Designing a minibinder for the cyclin-dependent kinase regulatory subunit

An exposed beta sheet poses an awkward chemical problem. On the eukaryotic cyclin-dependent kinase regulatory subunit, the strands display greasy side chains alongside polar ones, and the surrounding loops add aromatic rings and acidic groups. A binder has to cover the nonpolar surface without leaving the polar groups stripped of water and short of partners.

The target sequence is: MAHKHIYYSDKYYDDKFEYRHVMLPKELAKLVPKSHLMSETEWRGIGVQQSQGWCHYMKHEPEPHILLFRRPITTPPEQQCH

The starting design, a helical minibinder of 91 residues, is: SNEEDDEPGDSPEVRRMKREMRRMQRRLQRAIHRQHHHHERISAALVREVRAALADWRARIDAVPNSDARIRTSSLYTIIYQKLLAALRNN

Predicted complex (target, then binder):
Amino acid sequence: MAHKHIYYSDKYYDDKFEYRHVMLPKELAKLVPKSHLMSETEWRGIGVQQSQGWCHYMKHEPEPHILLFRRPITTPPEQQCH
Amino acid sequence: SNEEDDEPGDSPEVRRMKREMRRMQRRLQRAIHRQHHHHERISAALVREVRAALADWRARIDAVPNSDARIRTSSLYTIIYQKLLAALRNN
């Protein structure tokens, strides 16, 4: 249910961060706390599936079902894979 | 290519909306660049135009029957909304 209806945007960038937002179906949007920005544990608990390092950094007031994420620009090569 | 094509399933109305959004995004980005580099405030006229465009797009997006197109177009809307909000904080 949650994974099927969660929309993950393409990434967009500024000088320091990559950004992505996700759009929750209305049933999951009701679980988003209004009092604070979610920790990784919290947004994973809602059903958002993405790699580590994404920070829920700002509330999108007009559309609370849209979660705004950013993280420092990621280096493509994984030198630690071994 | 000659056009900034979107998804193959987009209707002519959705394609027109996306072109309008990208055009406004470029205008807003240039204004933000001047705000940062030349200390020029974002004009009240531009702010009014962006706000009016966002309101118009919101209504048109809500009327899009294809959910994938609606979601993707709403995603572009969200980027422009957030850029305006940031620009106003710096103004």

Nothing here comes from experiment: structures and binding effects alike are computational predictions. Each trial makes a substitution in the incumbent, the best design so far, and only a predicted improvement is carried forward.

The first trial is S75L, on the binder's third helix, which lies across the sheet. Ser75 rests against the target's Tyr7 and hydrogen-bonds to its His21. The prediction is a large regression from the incumbent. The variant cannot be placed reliably on the target, so its contacts are unknown, but leucine has no hydroxyl for that bond and may be too bulky for the space.

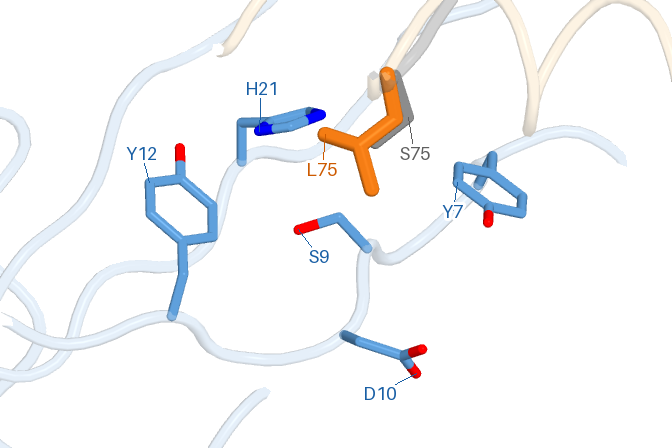
S75L laid onto the earlier pose, with the old side chain gray, the new one orange, and target residues Tyr7, Ser9, Asp10, Tyr12 and His21 blue. Each close-up shows one of several predicted models, with close polar atoms joined by dashes; the description keeps to bonds found in a majority of the models.

S75Y replaces the same serine, beside the target's Tyr7 and His21, with tyrosine. Predicted affinity falls sharply, and again no dependable pose emerges. Tyrosine does carry a hydroxyl, but at the far end of a ring, where it probably cannot stand in for serine's.

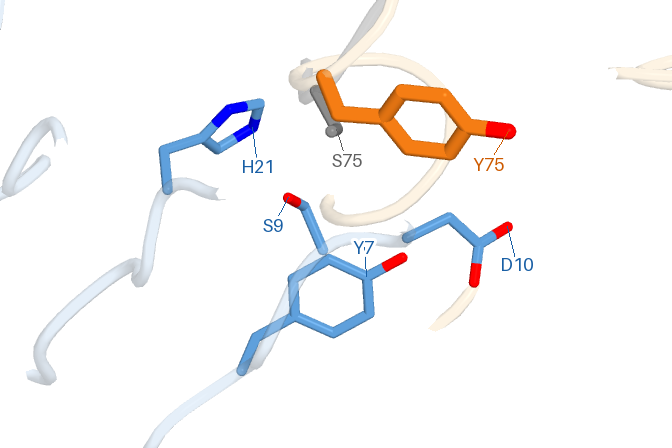
S75Y laid onto the earlier pose, with target residues Tyr7, Ser9, Asp10 and His21.

One turn along the helix, I79A trims an isoleucine that touches the target's Tyr12 and His21. On this prediction, binding would be about the same, so Ile79 stays. Alanine still reaches Tyr12 but not His21, which suggests that the extra bulk contributes little.

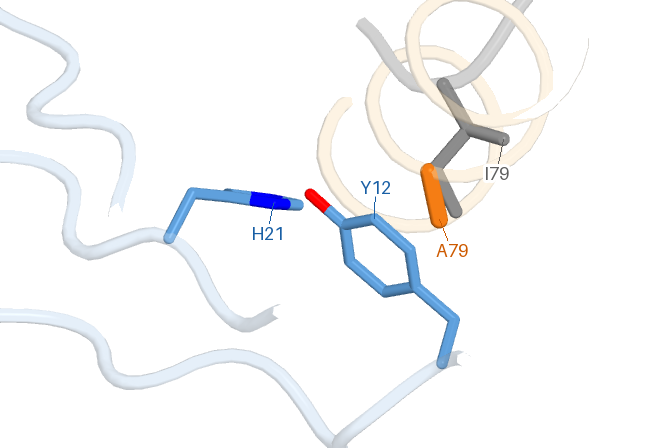
I79A beside target residues Tyr12 and His21.

Q82F changes a third-helix glutamine that hydrogen-bonds to the target's His60 and lies against both it and Leu68. The computed result is essentially no change from the incumbent. Phenylalanine keeps those neighbours and adds the target's Met58, so new nonpolar contact may roughly repay the lost hydrogen bond.

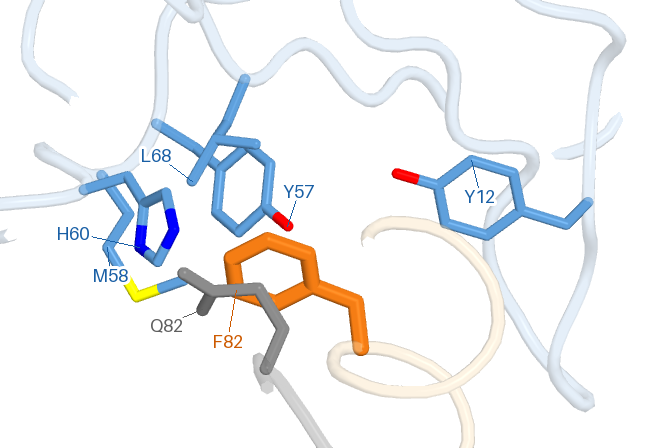
Q82F among target residues Tyr12, Tyr57, Met58, His60 and Leu68.

Q82D puts a short, charged side chain where that glutamine meets the target's His60 and Leu68. It weakens predicted affinity and leaves the pose uncertain. A plausible reason is that aspartate lacks glutamine's reach, and its charge is costly to bury near a leucine.

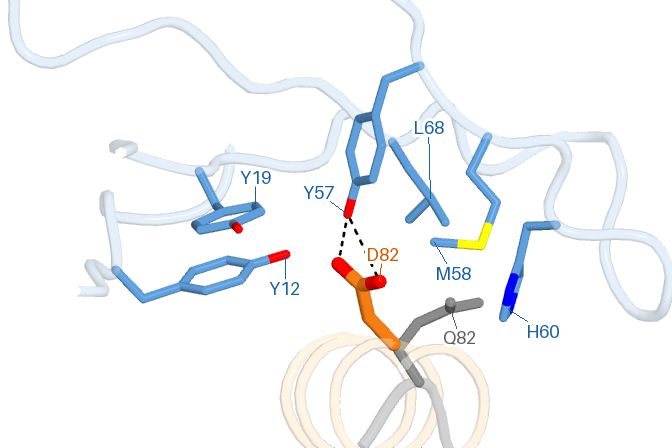
Q82D with target residues Tyr12, Tyr19, Tyr57, Met58, His60 and Leu68.

Near the end of the third helix, A86I enlarges an alanine that makes no consistent contact with the target. On this prediction, binding would be much stronger, and the variant becomes the incumbent. Ile86 lies against the target's Tyr12, Asp14 and Tyr19. Elsewhere, binder His36 now meets target Asp15, and binder Gln82 meets target Tyr12. The branched hydrocarbon probably covers aromatic surface that alanine cannot reach, and may help seat the rest of the binder.

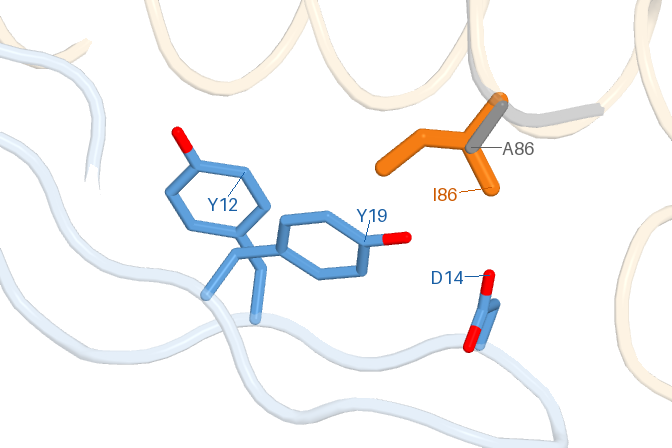
A86I with target residues Tyr12, Asp14 and Tyr19, the old binder laid onto the new pose.

With Ile86 in place, Gln82 touches the target's Tyr12 and Leu68, and Q82W swaps it for tryptophan. The modelled outcome is a regression from the incumbent. Tryptophan retains those contacts and adds the target's Met58 and His60, so contacts alone do not explain the loss. Since phenylalanine is tolerated in the starting design, the larger ring system may be more than the space comfortably holds.

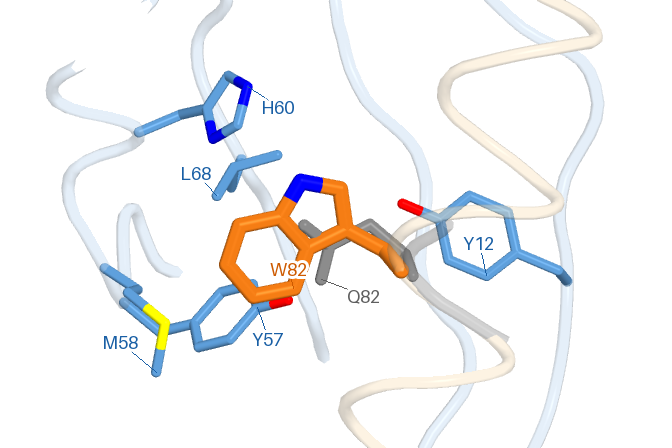
Q82W among target residues Tyr12, Tyr57, Met58, His60 and Leu68.

S75H returns to the serine that touches target Tyr7 and bonds to target His21. Computed affinity drops steeply. Histidine still hydrogen-bonds to His21, and sits against it and the target's Ser9 and Met23. Binder Thr78 and Gln82 gain hydrogen bonds to target His60 and Tyr57, respectively, but neither position 75 nor binder Arg72 now touches Tyr7. Taken with leucine and tyrosine, this points to size: a large side chain here probably disturbs how the helix sits, even when it supplies the hydrogen bond.

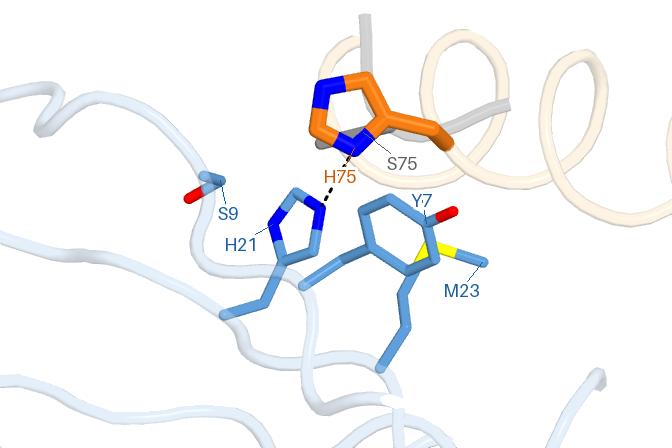
S75H with target residues Tyr7, Ser9, His21 and Met23.

Early in the third helix, I71V shortens an isoleucine lying on the target's Tyr7 and Met23. Binding is expected to be much the same, and Ile71 remains. Valine reaches the same partners, so the missing carbon seems dispensable.

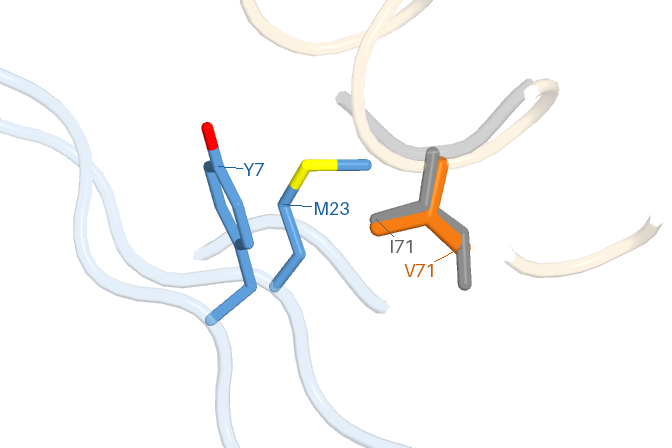
I71V beside target residues Tyr7 and Met23.

S74L replaces a third-helix serine that only grazes the target's Met23 and Glu63. The prediction is an improvement on the incumbent, and Leu74 is carried forward with Ile86. Leucine settles against the target's Met23 and Ile66, probably shielding these greasy strand residues from water. The same exchange thus has opposite predicted effects at 74 and 75, a reminder that neighbours in a helix point about 100 degrees apart.

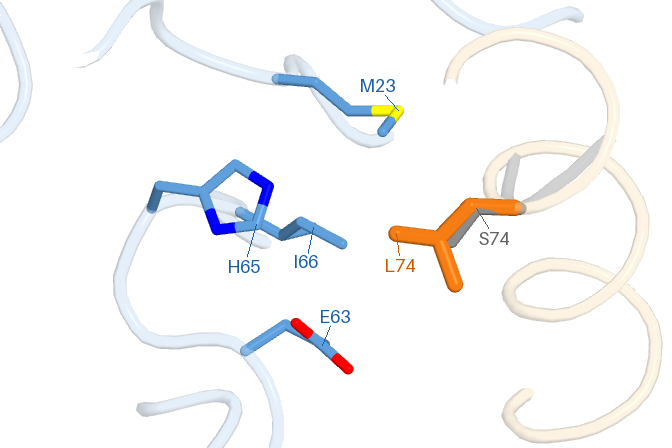
S74L with target residues Met23, Glu63, His65 and Ile66.

On the binder's first helix, H36N alters a histidine resting against the target's Asp15. Predicted affinity stays about where it is, and His36 is retained. Asparagine hardly reaches Asp15, suggesting that this loop contact carries little weight.

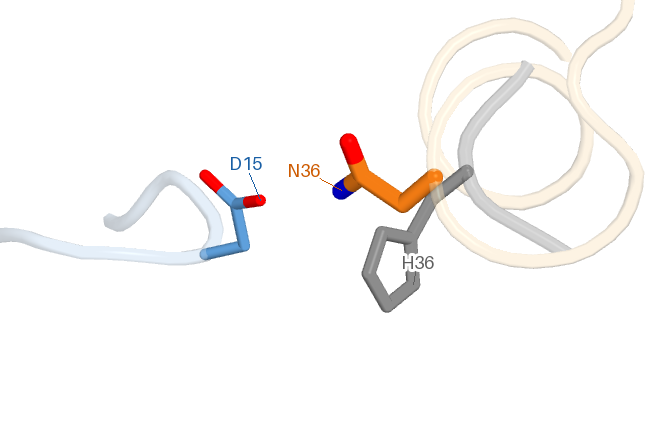
H36N beside target residue Asp15.

I86P puts proline in place of the isoleucine that covers the target's Tyr12, Asp14 and Tyr19. On this prediction, binding would be weaker. Proline finds no lasting partner, binder His36 leaves target Asp15, and binder Gln82 and Lys83 both leave target Tyr12. This roughly reverses the contacts gained with A86I. Lost nonpolar bulk is a likely cause, perhaps compounded by proline's tendency to disrupt helices.

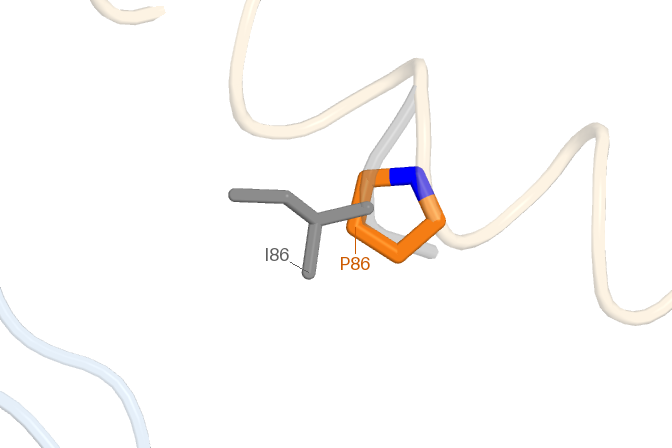
I86P, with the old binder laid onto the new pose.

Y81W enlarges a third-helix ring that leans on the target's His60 and Pro62. The calculation shows no real change from the incumbent. Tryptophan meets the same loop residues, apparently gaining nothing from its extra area.

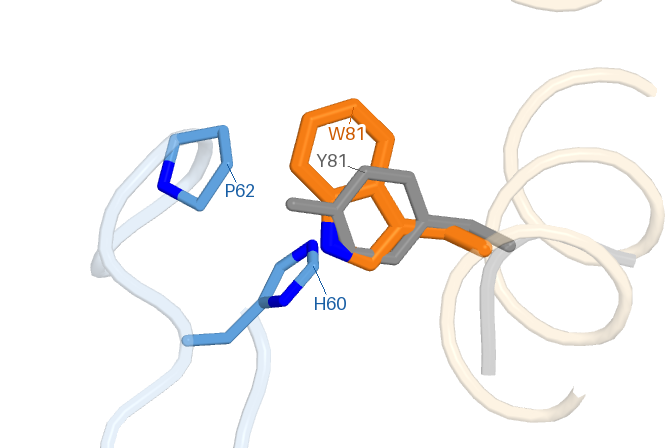
Y81W beside target residues His60 and Pro62.

K83L exchanges a third-helix lysine lying against the target's Tyr12 for leucine. It improves predicted affinity and joins Leu74 and Ile86 in the incumbent. Leucine also lies on Tyr12, while binder Ile32 gains contact with target Asp14 and binder Ser75 adds a backbone hydrogen bond to target His21. Leucine probably suits the aromatic ring better than a flexible, charged chain does, though the changes elsewhere may contribute too.

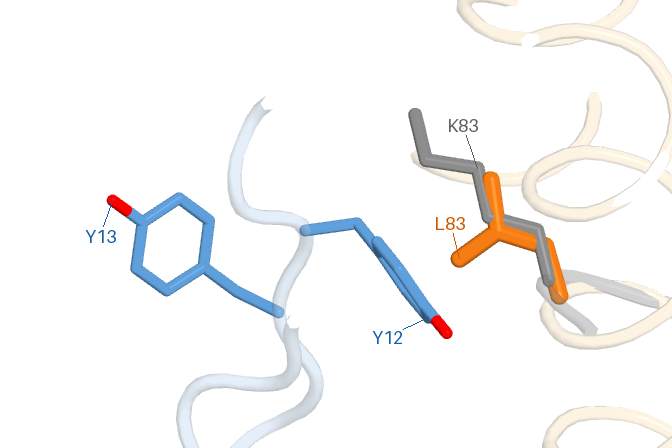
K83L with target residues Tyr12 and Tyr13.

L83M turns that leucine on target Tyr12 into methionine. Modelled binding would be little different, so Leu83 stays. Methionine keeps the Tyr12 contact, suggesting that either nonpolar chain serves. A close approach between the positive charges of binder Arg89 and target Arg70 also disappears, without evident benefit.

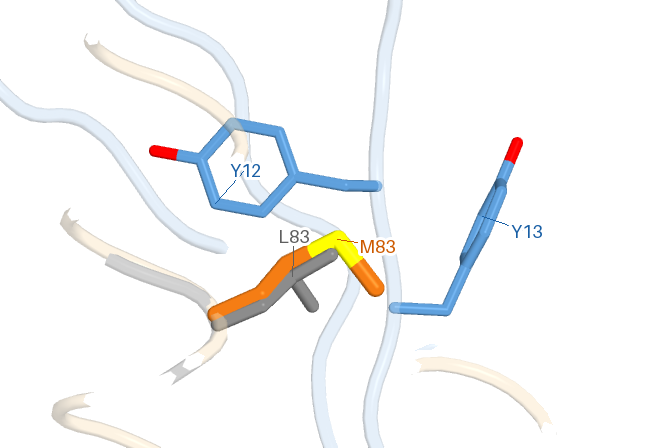
L83M with target residues Tyr12 and Tyr13.

Y81E replaces the tyrosine against the target's His60 and Pro62 with glutamate. The predicted result is about level with the incumbent, which keeps Tyr81. Glutamate hydrogen-bonds to His60, while binder Thr78 loses touch with target Ile66. The polar bond may make up for the lost packing.

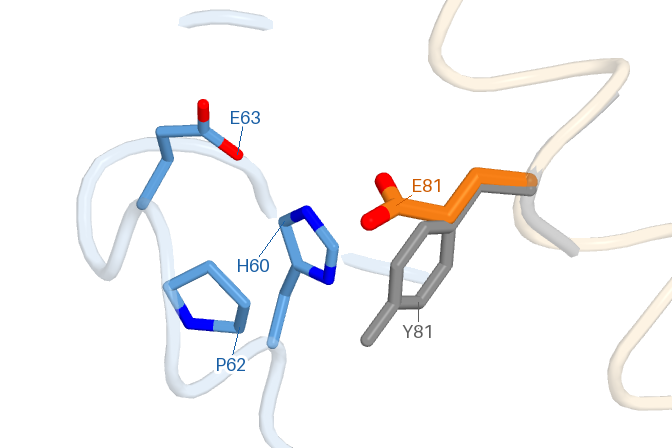
Y81E with target residues His60, Pro62 and Glu63.

R72A cuts back a third-helix arginine that touches the target's Tyr7. It leaves computed affinity roughly as it is, and Arg72 is kept. Alanine still touches Tyr7, so the contact probably depends on atoms near the backbone more than on the charged tip.

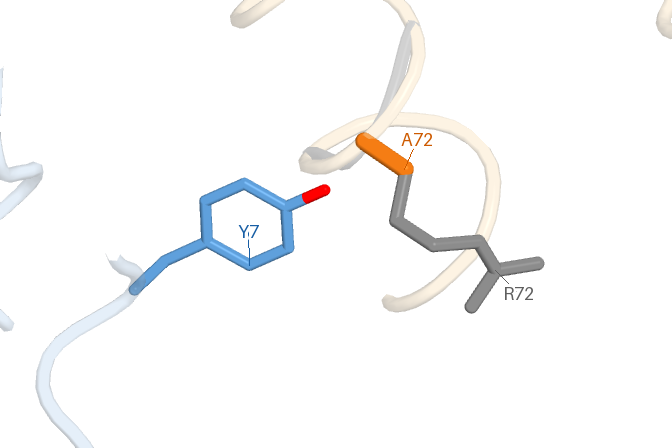
R72A beside target residue Tyr7.

The best design of the series combines S74L, K83L and A86I. It is predicted to bind far better than the start, and its interface is modelled with confidence. Its sequence is: SNEEDDEPGDSPEVRRMKREMRRMQRRLQRAIHRQHHHHERISAALVREVRAALADWRARIDAVPNSDARIRTLSLYTIIYQLLLIALRNN

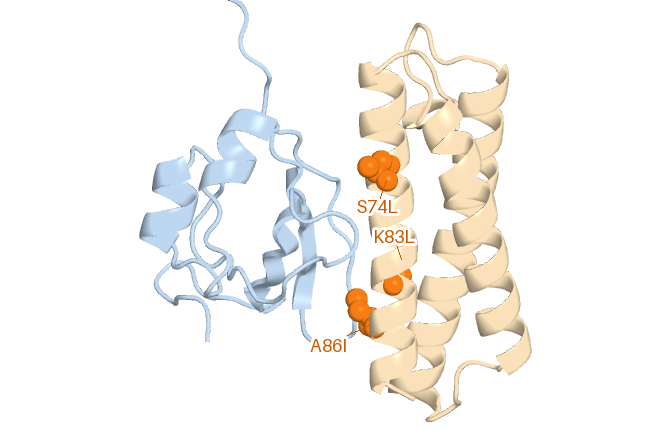
The whole final complex, with the target pale blue, the binder pale orange, and the side chains changed by S74L, K83L and A86I as orange spheres.

The predictions favor a helix laid across this target's sheet, with medium-sized nonpolar side chains along it. The largest gain comes from isoleucine at binder position 86, by the target's Asp14 and Tyr19. Leucine at 74 covers target Met23, and leucine or methionine at 83 covers target Tyr12. Among these greasy residues, position 75 is best left a small serine, hydrogen-bonded to target His21. Position 82, by target His60 and Leu68, suits glutamine and, at least in the starting design, phenylalanine.

Binder positions 36, 71, 72, 79 and 81 tolerate the substitutions tried. The final model also has salt bridges from binder Arg22 to target Asp10 and from binder Arg58 to target Glu63, and binder Thr78 lies against target His21, His60 and Ile66, but no trial tests their worth. The predictions argue against aspartate or tryptophan at 82, alanine or proline at 86, and, emphatically, a bulky side chain at 75.